Side-chain edits in a minibinder for a DUF6748 protein

The target is a DUF6748 domain-containing protein from an Actinomycetes bacterium, or possibly one domain of it.

Target sequence: MAIAIDASTRKPLAAPLPAGGLAQAVLGSQTFERVGNLGALSVAKAWAPVTRAPPTGDFFRLRGDGIRCVRAPCFSIRVGRLNTATHTHLASVLDLAGPAGIDAKTLRLAQRALATREGLLGSGRVVATPDGGRSFDATQLYLRSATPRA

Starting binder: QSSFLKKLKKIIKNFKKNKDKMTPKEAKEEAAFIKALIKLLKDGFDKDDFWVRFLPADNSFLAAGAQ

The predicted pose of the binder on its target:
């Protein structure tokens, strides 16, 4: 039974979402012929993991604030926990190479996503550093993927 | 905001109503989905949209942050 639908077409997704990925969804419902009305996810956007590593820690949206840093530590990275309104941290270091097996092309795509309003998605932890700064230590990163369509 | 709670209440009501028509696998998947939504509500979530994480083995979903 397909519990996810495409937000724009309101039909079942044409292909499976990326394994281990994230999606931005709206809670909805759909009537299934045999069973009746059940909950469904209306999927608007999807993200694919950049490695096969399991995510640990919490899930965040990461965005650079555009401020040029002239002296460290420089708290230029907004780190907002997904599915919350209020849990935003500022980080001074972001280790985008933390997920095992990330390649240079993917790292460049992640750096570009960090500069967008939509941001980069990741899992991990915010930890203090010896110089008084804070690091986001990524365990997984997620890049925007095309939503499968019919 | 209140739209999420209304939708969740309806989904729970319909699950109870339709459970007898489901296979055990379907019922397990729907119950897990409802459990994840209840956790979002308990954690203070009040928006209509949210992030979910796909589970590779069974094509199911959890709210991001659920383990």
């Amino acid at each position: 039974m397909a519990i996810a639908i495409d937000a724009s077409t309101r039909k079942p997704l044409a292909a499976p979402l990326p394994a281990g990925g994230l999606a931005q969804a709206v809670l909805g419902s759909q009537t299934f012929e045999r069973v009746g009305n059940l909950g469904a996810l209306s999927v608007a956007k999807a993200w694919a993991p950049v490695t096969r590593a399991p995510p640990t820690g919490d899930f965040f949206r990461l965005r650079g604030d555009g401020i040029r840093c002239v002296r460290a530590p420089c708290f230029s990275i907004r780190v907002g926990r997904l599915n919350t309104a209020t849990h935003t941290h500022l980080a001074s270091v972001l280790d985008l190479a933390g997920p095992a097996g990330i390649d240079a092309k993917t790292l460049r795509l992640a750096q570009r996503a960090l500069a967008t309003r939509e941001g980069l998605l990741g899992s991990g932890r915010v930890v203090a550093t010896p110089d008084g700064g804070r690091s986001f230590d990524a365990t997984q990163l997620y890049l925007r993927s095309a939503t499968p369509r019919a | 905001q209140s739209s999420f709670l209304k939708k969740l209440k309806k989904i729970i009501k319909n699950f109870k109503k339709n459970k007898d028509k489901m296979t055990p696998k379907e019922a397990k998947e729907e119950a897990a989905f409802i459990k994840a939504l209840i956790k979002l509500l308990k954690d203070g979530f009040d928006k209509d949209d949210f992030w979910v994480r796909f589970l590779p083995a069974d094509n199911s979903f959890l709210a991001a942050g659920a383990q």

The 67-residue binder rests two helices against target Leu27 and the stretch from Arg34 to Leu41. Its first strand pairs with target Gly21, Ala23 and Ala25, setting binder Trp51 among target Gln24, Trp47, Leu82 and Leu121. All structures and binding changes here are computed, not measured. Each candidate is made from, and compared with, the best design so far, called the template.

1. Problem: Do lysine in place of Phe50 and histidine in place of Arg53, both in the first strand, bring about stronger binding? Solution: No, predicted binding weakens. Phe50 covers target Leu27 and Leu41, and Arg53 lies against target Leu22 and Phe59. A charge may suit the leucines poorly, but the candidate has no reliable pose to show this.

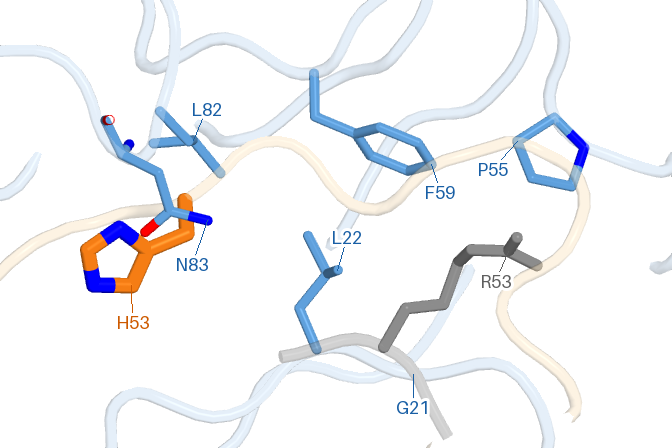
Histidine in place of Arg53, overlaid on the earlier pose near target Leu22 and Phe59, with the old side chain gray, the new orange and target residues blue. Throughout, dashed lines are the polar contacts of just the one model drawn; the text follows the consensus of the predictions, so the two can differ.

2. Problem: Do serine in place of Leu40 (second helix) and arginine in place of Asp48 (loop) weaken or strengthen the association? Solution: They weaken it greatly in the prediction. Leu40 rests on target Asn83, while Asp48 only grazes target Ala25 to Leu27. With the new pose uncertain, neither lost bulk nor reversed charge can be singled out.

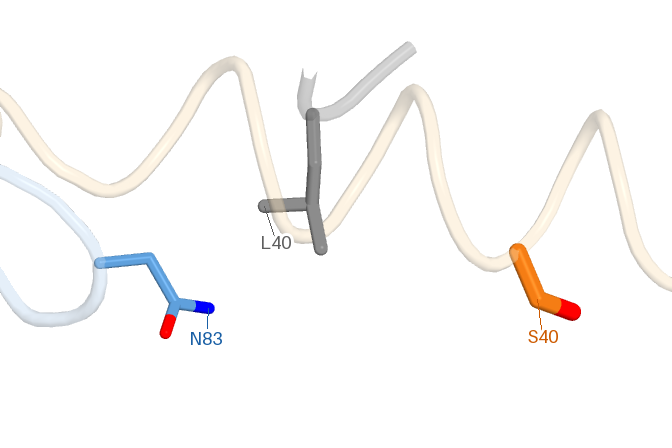
Serine in place of Leu40, overlaid on the earlier pose beside target Asn83.

3. Problem: With glutamine in place of Glu30 and leucine in place of Phe33, both in the second helix, is the candidate worse at binding? Solution: No, it is predicted to be better and becomes the template. Gln30 keeps the hydrogen bond to target Gly39's backbone and adds packing there. Leu33 trades target Leu27 for Ile3. Neutral, compact side chains may suit this largely nonpolar patch.

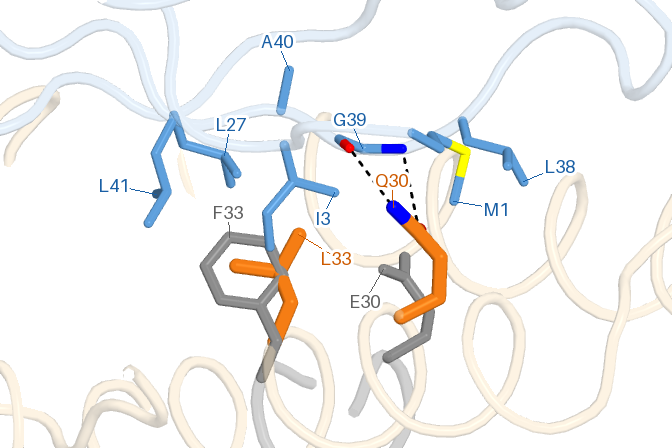
Leucine in place of Phe33 and glutamine in place of Glu30, with target Ile3, Leu38, Gly39 and Leu41.

4. Problem: Do leucine in place of Trp51 and arginine in place of Val52, in the first strand, strengthen binding? Solution: No, modelled binding weakens. The binder shifts, Leu51 leaves the pocket by target Trp47 for Val26, and backbone pairing with target Ala23 and Ala25 is lost. Either edit could be unseating the strand.

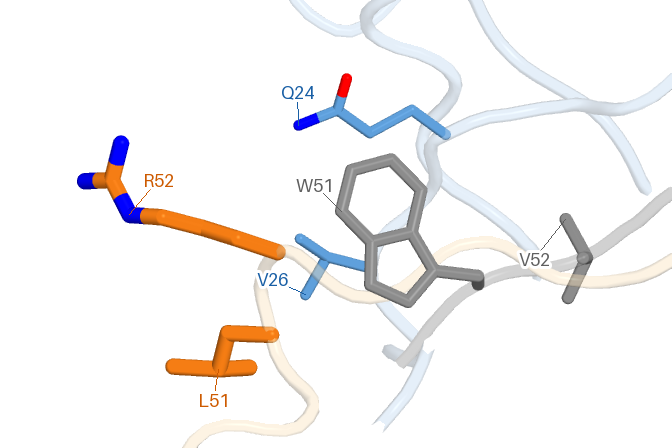
Leucine in place of Trp51 and arginine in place of Val52 near target Gln24 and Val26, with the old binder overlaid on the new pose.

5. Problem: Do lysine in place of Asp46 (loop) and phenylalanine in place of Trp51 weaken or strengthen the association? Solution: They strengthen it greatly in the prediction, and both are kept. Phe51 still meets target Gln24, Trp47, Leu82 and Leu121, and position 46 has no lasting contact either way. The smaller ring may fit the hydrophobic pocket better, though the charge reversal could also contribute.

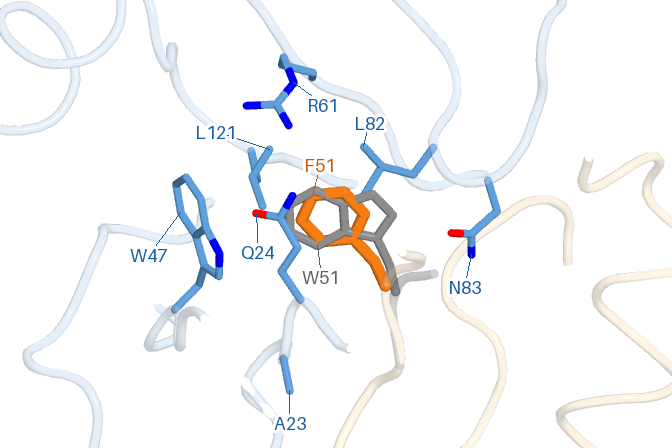
Phenylalanine in place of Trp51 among target Gln24, Trp47, Leu82 and Leu121.

6. Problem: With asparagine in place of Phe45 (loop), threonine in place of Asp49 and tyrosine in place of Phe54 (first strand), is the candidate worse at binding? Solution: No, it is computed to be better, and all three carry forward. Thr49 swaps a hydrogen bond to target Gln24 for packing on Val26, and threonine generally favors strands. Asn45 still only brushes target Asn83, and Tyr54 retains target Leu17. Binder Glu29 and Gln30 also reach target Met1.

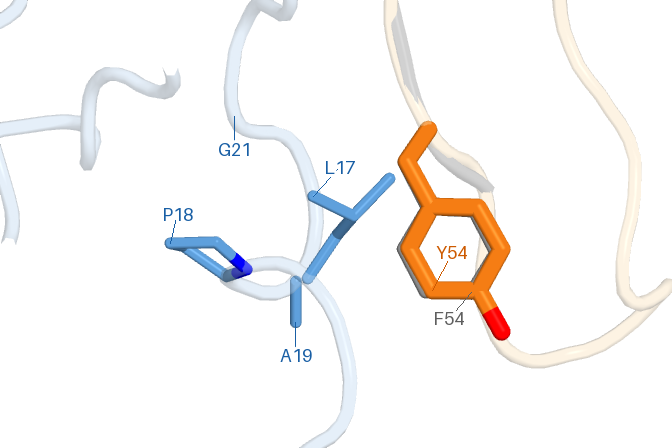
Tyrosine in place of Phe54 beside target Leu17 and Gly21.

7. Problem: Do leucine in place of Phe50 and proline in place of Phe51 bring about stronger binding? Solution: No, predicted binding weakens sharply. The pose shifts, position 50 unpairs from target Ala25, and position 51 vacates its pocket. Proline, which lacks a backbone NH and distorts strands, is the likelier cause.

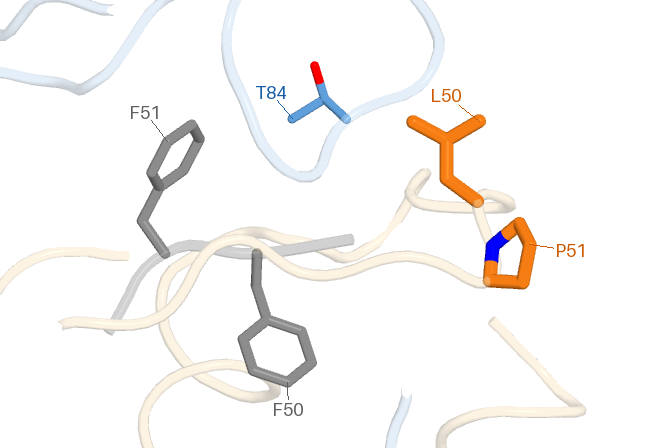
Leucine in place of Phe50 and proline in place of Phe51 near target Thr84, with the old binder overlaid on the new pose.

8. Problem: Do alanine in place of Phe51 and phenylalanine in place of Tyr54 weaken or strengthen the association? Solution: They weaken it greatly in the model. Position 54 keeps its contacts, whereas Ala51 loses target Gln24, Trp47 and Leu121. An underfilled pocket probably explains the loss.

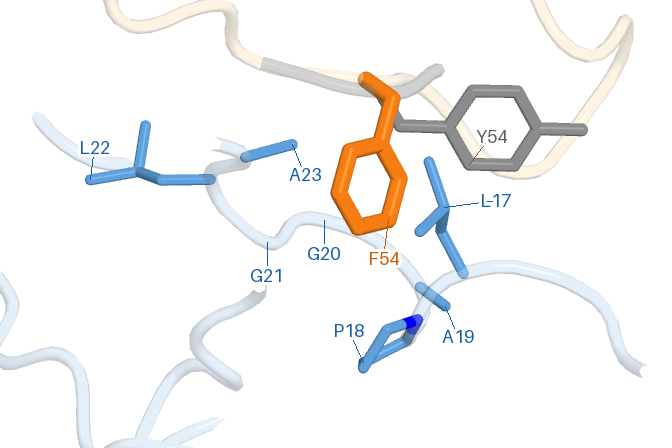
Phenylalanine in place of Tyr54 beside target Leu17, Gly20 and Gly21.

9. Problem: With tryptophan in place of Arg53 and methionine in place of Phe61 (second strand), is the candidate worse at binding? Solution: Yes, far worse by prediction. Trp53 keeps arginine's partners and adds a hydrogen bond to target Gly20's backbone. Met61 holds target Ile3 and Leu41 but loses Leu17. That patch may need a ring, or position 53 may prefer arginine.

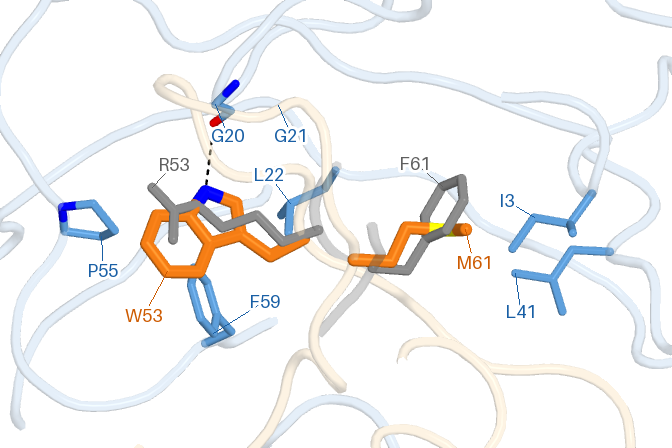
Tryptophan in place of Arg53 and methionine in place of Phe61, with target Ile3, Gly20, Leu41 and Phe59.

10. Problem: Do asparagine in place of Pro56 and valine in place of Ala64, both in loops, strengthen binding? Solution: No, computed binding falls steeply. Asn56 still touches target Ala19. Val64 gains target Leu82 but loses the backbone hydrogen bond to target Asn83. Its branching may crowd the site, and losing proline may loosen the other loop.

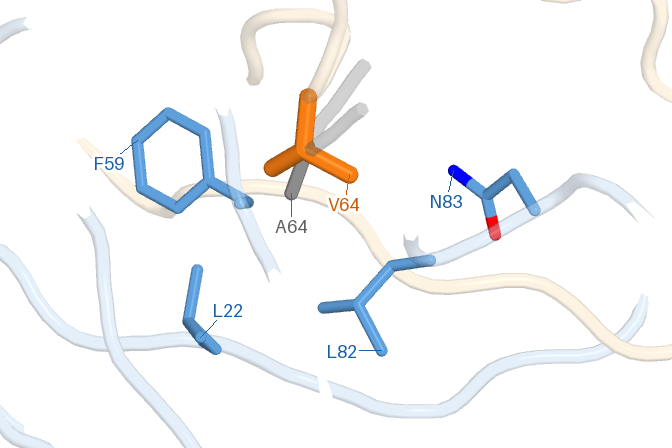
Valine in place of Ala64 near target Phe59, Leu82 and Asn83.

11. Problem: Do arginine in place of Lys7 (first helix) and lysine in place of Tyr54 weaken or strengthen the association? Solution: They are predicted to weaken it. Arg7 still holds target Leu27 and Lys54 still meets target Leu17, but contacts with target Met1 and Ala19 lapse elsewhere. Leu17 may prefer a ring to a charged chain.

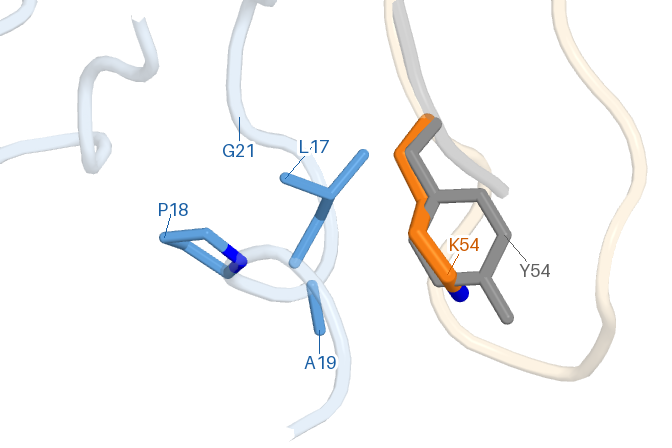
Lysine in place of Tyr54 near target Leu17, Ala19 and Gly21.

12. Problem: With histidine in place of Phe51 and arginine in place of Gln67, at the binder's tail, is the candidate worse at binding? Solution: Yes, it is modelled as worse. His51 loses target Leu121, and a polar ring plausibly suits the pocket less. Arg67 also gives up glutamine's hold on target Gly57, Asp58 and Phe59.

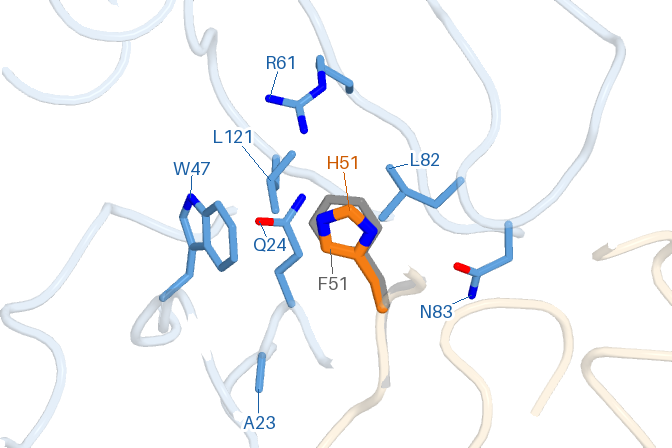
Histidine in place of Phe51 among target Trp47, Leu82 and Leu121.

13. Problem: Do tyrosine in place of Phe4 (first helix) and arginine in place of Ala66 (tail) bring about stronger binding? Solution: No; predicted binding roughly matches the template, which stays. Tyr4 keeps target Leu27. Arg66 gains a hydrogen bond to target His87 but approaches target Arg81, so repulsion may cancel the benefit.

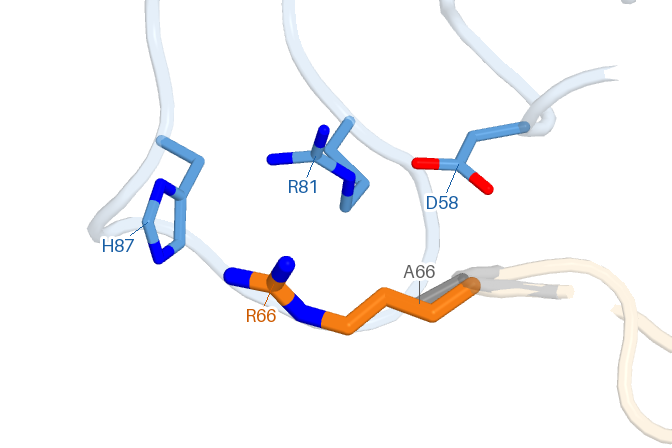
Arginine in place of Ala66 near target Arg81 and His87.

14. Problem: Do histidine in place of Leu33 and histidine in place of Asn45 weaken or strengthen the association? Solution: They weaken it greatly in the prediction. His33 and His45 hydrogen-bond to the backbones of target Gly39 and Asn83, respectively. However, position 33 stops covering target Leu41, and the first helix loses its bonds to target Asn37. The new polar contacts apparently cannot compensate.

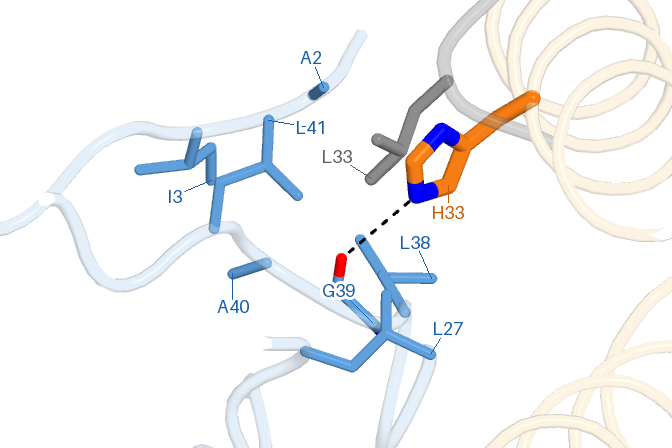
Histidine in place of Leu33 near target Gly39 and Leu41.

15. Problem: With lysine in place of Phe15 (first helix) and leucine in place of Ala63 (second strand), is the candidate worse at binding? Solution: Yes, it is computed to be worse. Phe15 merely brushes target Leu38, Lys15 holds nothing steadily, and position 63 skims target Asn83 either way. These marginal contacts do not explain the drop.

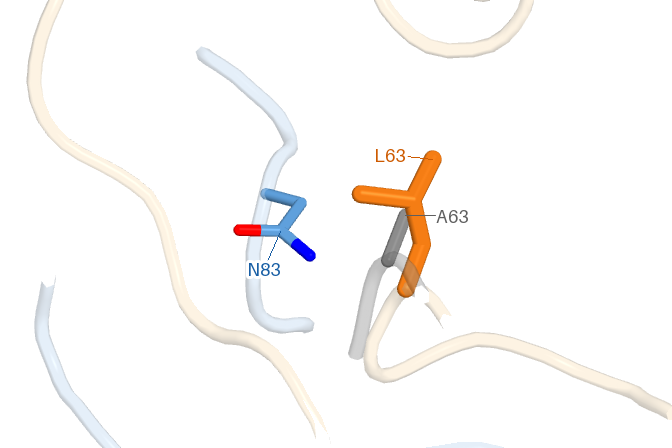
Leucine in place of Ala63 beside target Asn83.

16. Problem: Do isoleucine in place of Phe50 and threonine in place of Ser60 (second strand) bring about stronger binding? Solution: Yes, stronger binding is predicted, and this becomes the template. Ile50 sheds the ring's packing but stays paired with target Ala25, while binder Asp48 now pairs with target Leu27. Position 60 stays clear of the target. Both new residues are beta-branched and may stabilize their strands.

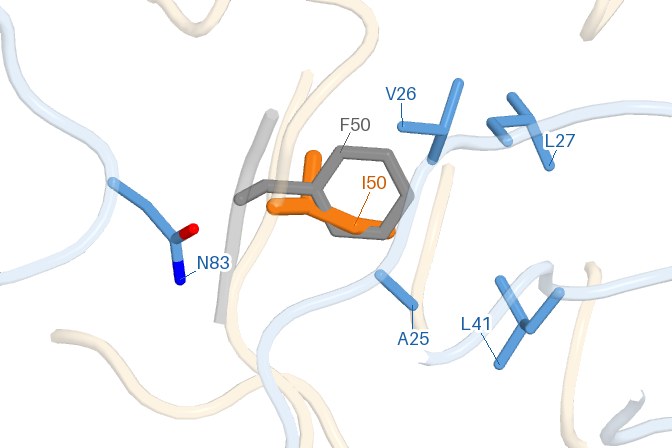
Isoleucine in place of Phe50 near target Ala25, Leu27 and Leu41.

17. Problem: Do histidine in place of Asn14 (first helix) and methionine in place of Phe51 weaken or strengthen the association? Solution: They do neither appreciably in the model, so the template stays. His14 preserves the hydrogen bond to target Asn37. Met51 trades target Leu121 for Ala23, suggesting that a long hydrophobic chain can stand in for the ring.

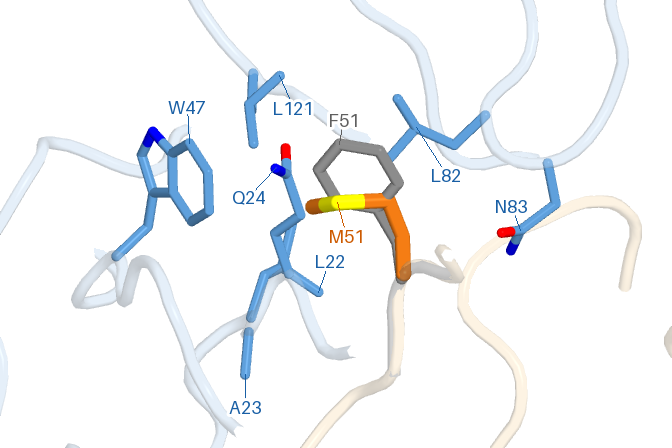
Methionine in place of Phe51 among target Ala23, Gln24, Trp47 and Leu82.

18. Problem: With aspartate in place of Glu26 (second helix) and glutamate in place of Tyr54, is the candidate worse at binding? Solution: Yes, worse by prediction. The pose shifts, the shorter Asp26 loses the salt bridge to target Arg34, and Glu54 leaves target Leu17, Gly20 and Gly21. Short reach and a charge beside leucine may both matter.

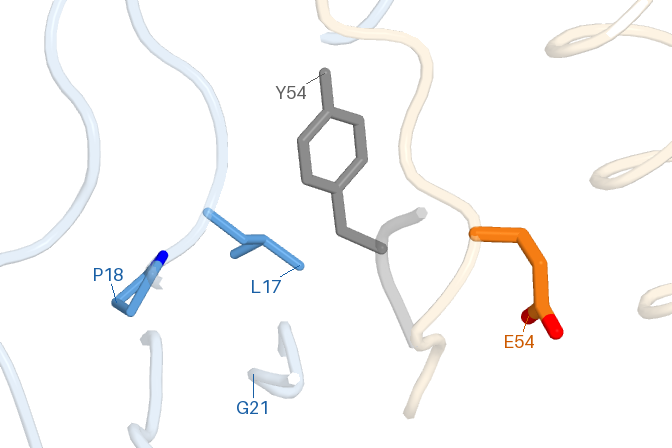
Glutamate in place of Tyr54 near target Leu17 and Gly21.

The best design is candidate 16, which carries the edits of candidates 3, 5 and 6 along with its own. It is predicted to bind far better than the start, with a confidently modelled interface.

Final binder: QSSFLKKLKKIIKNFKKNKDKMTPKEAKEQAALIKALIKLLKDGNKKDTIFVRYLPADNTFLAAGAQ

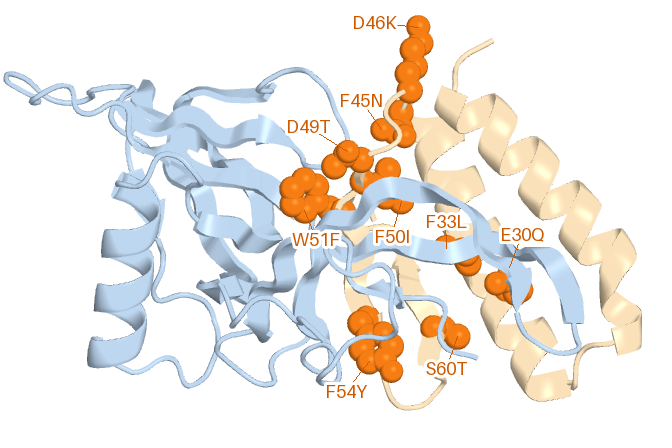
The final complex, with the target pale blue, the binder pale orange and side chains that differ from the start as orange spheres.

Edits always come together here, so single-position preferences are inferences. The predictions favor a binder strand paired along target Gly20 to Leu27, with beta-branched residues at binder positions 49, 50 and 52. Position 51 needs a large hydrophobic side chain, phenylalanine or perhaps methionine, for the pocket by target Trp47 and Leu82. Rings at binder positions 54 and 61 cover target Leu17, and binder Arg53 lies across target Leu22 and Phe59. On the helices, the predictions favor nonpolar cover for target Leu27, leucine at 33 against target Leu41, glutamine at 30 by target Gly39, and glutamate at 26 reaching target Arg34. They disfavor proline, alanine or histidine at 51, charges at 50, 52 and 54, and trading hydrophobic packing for extra hydrogen bonds.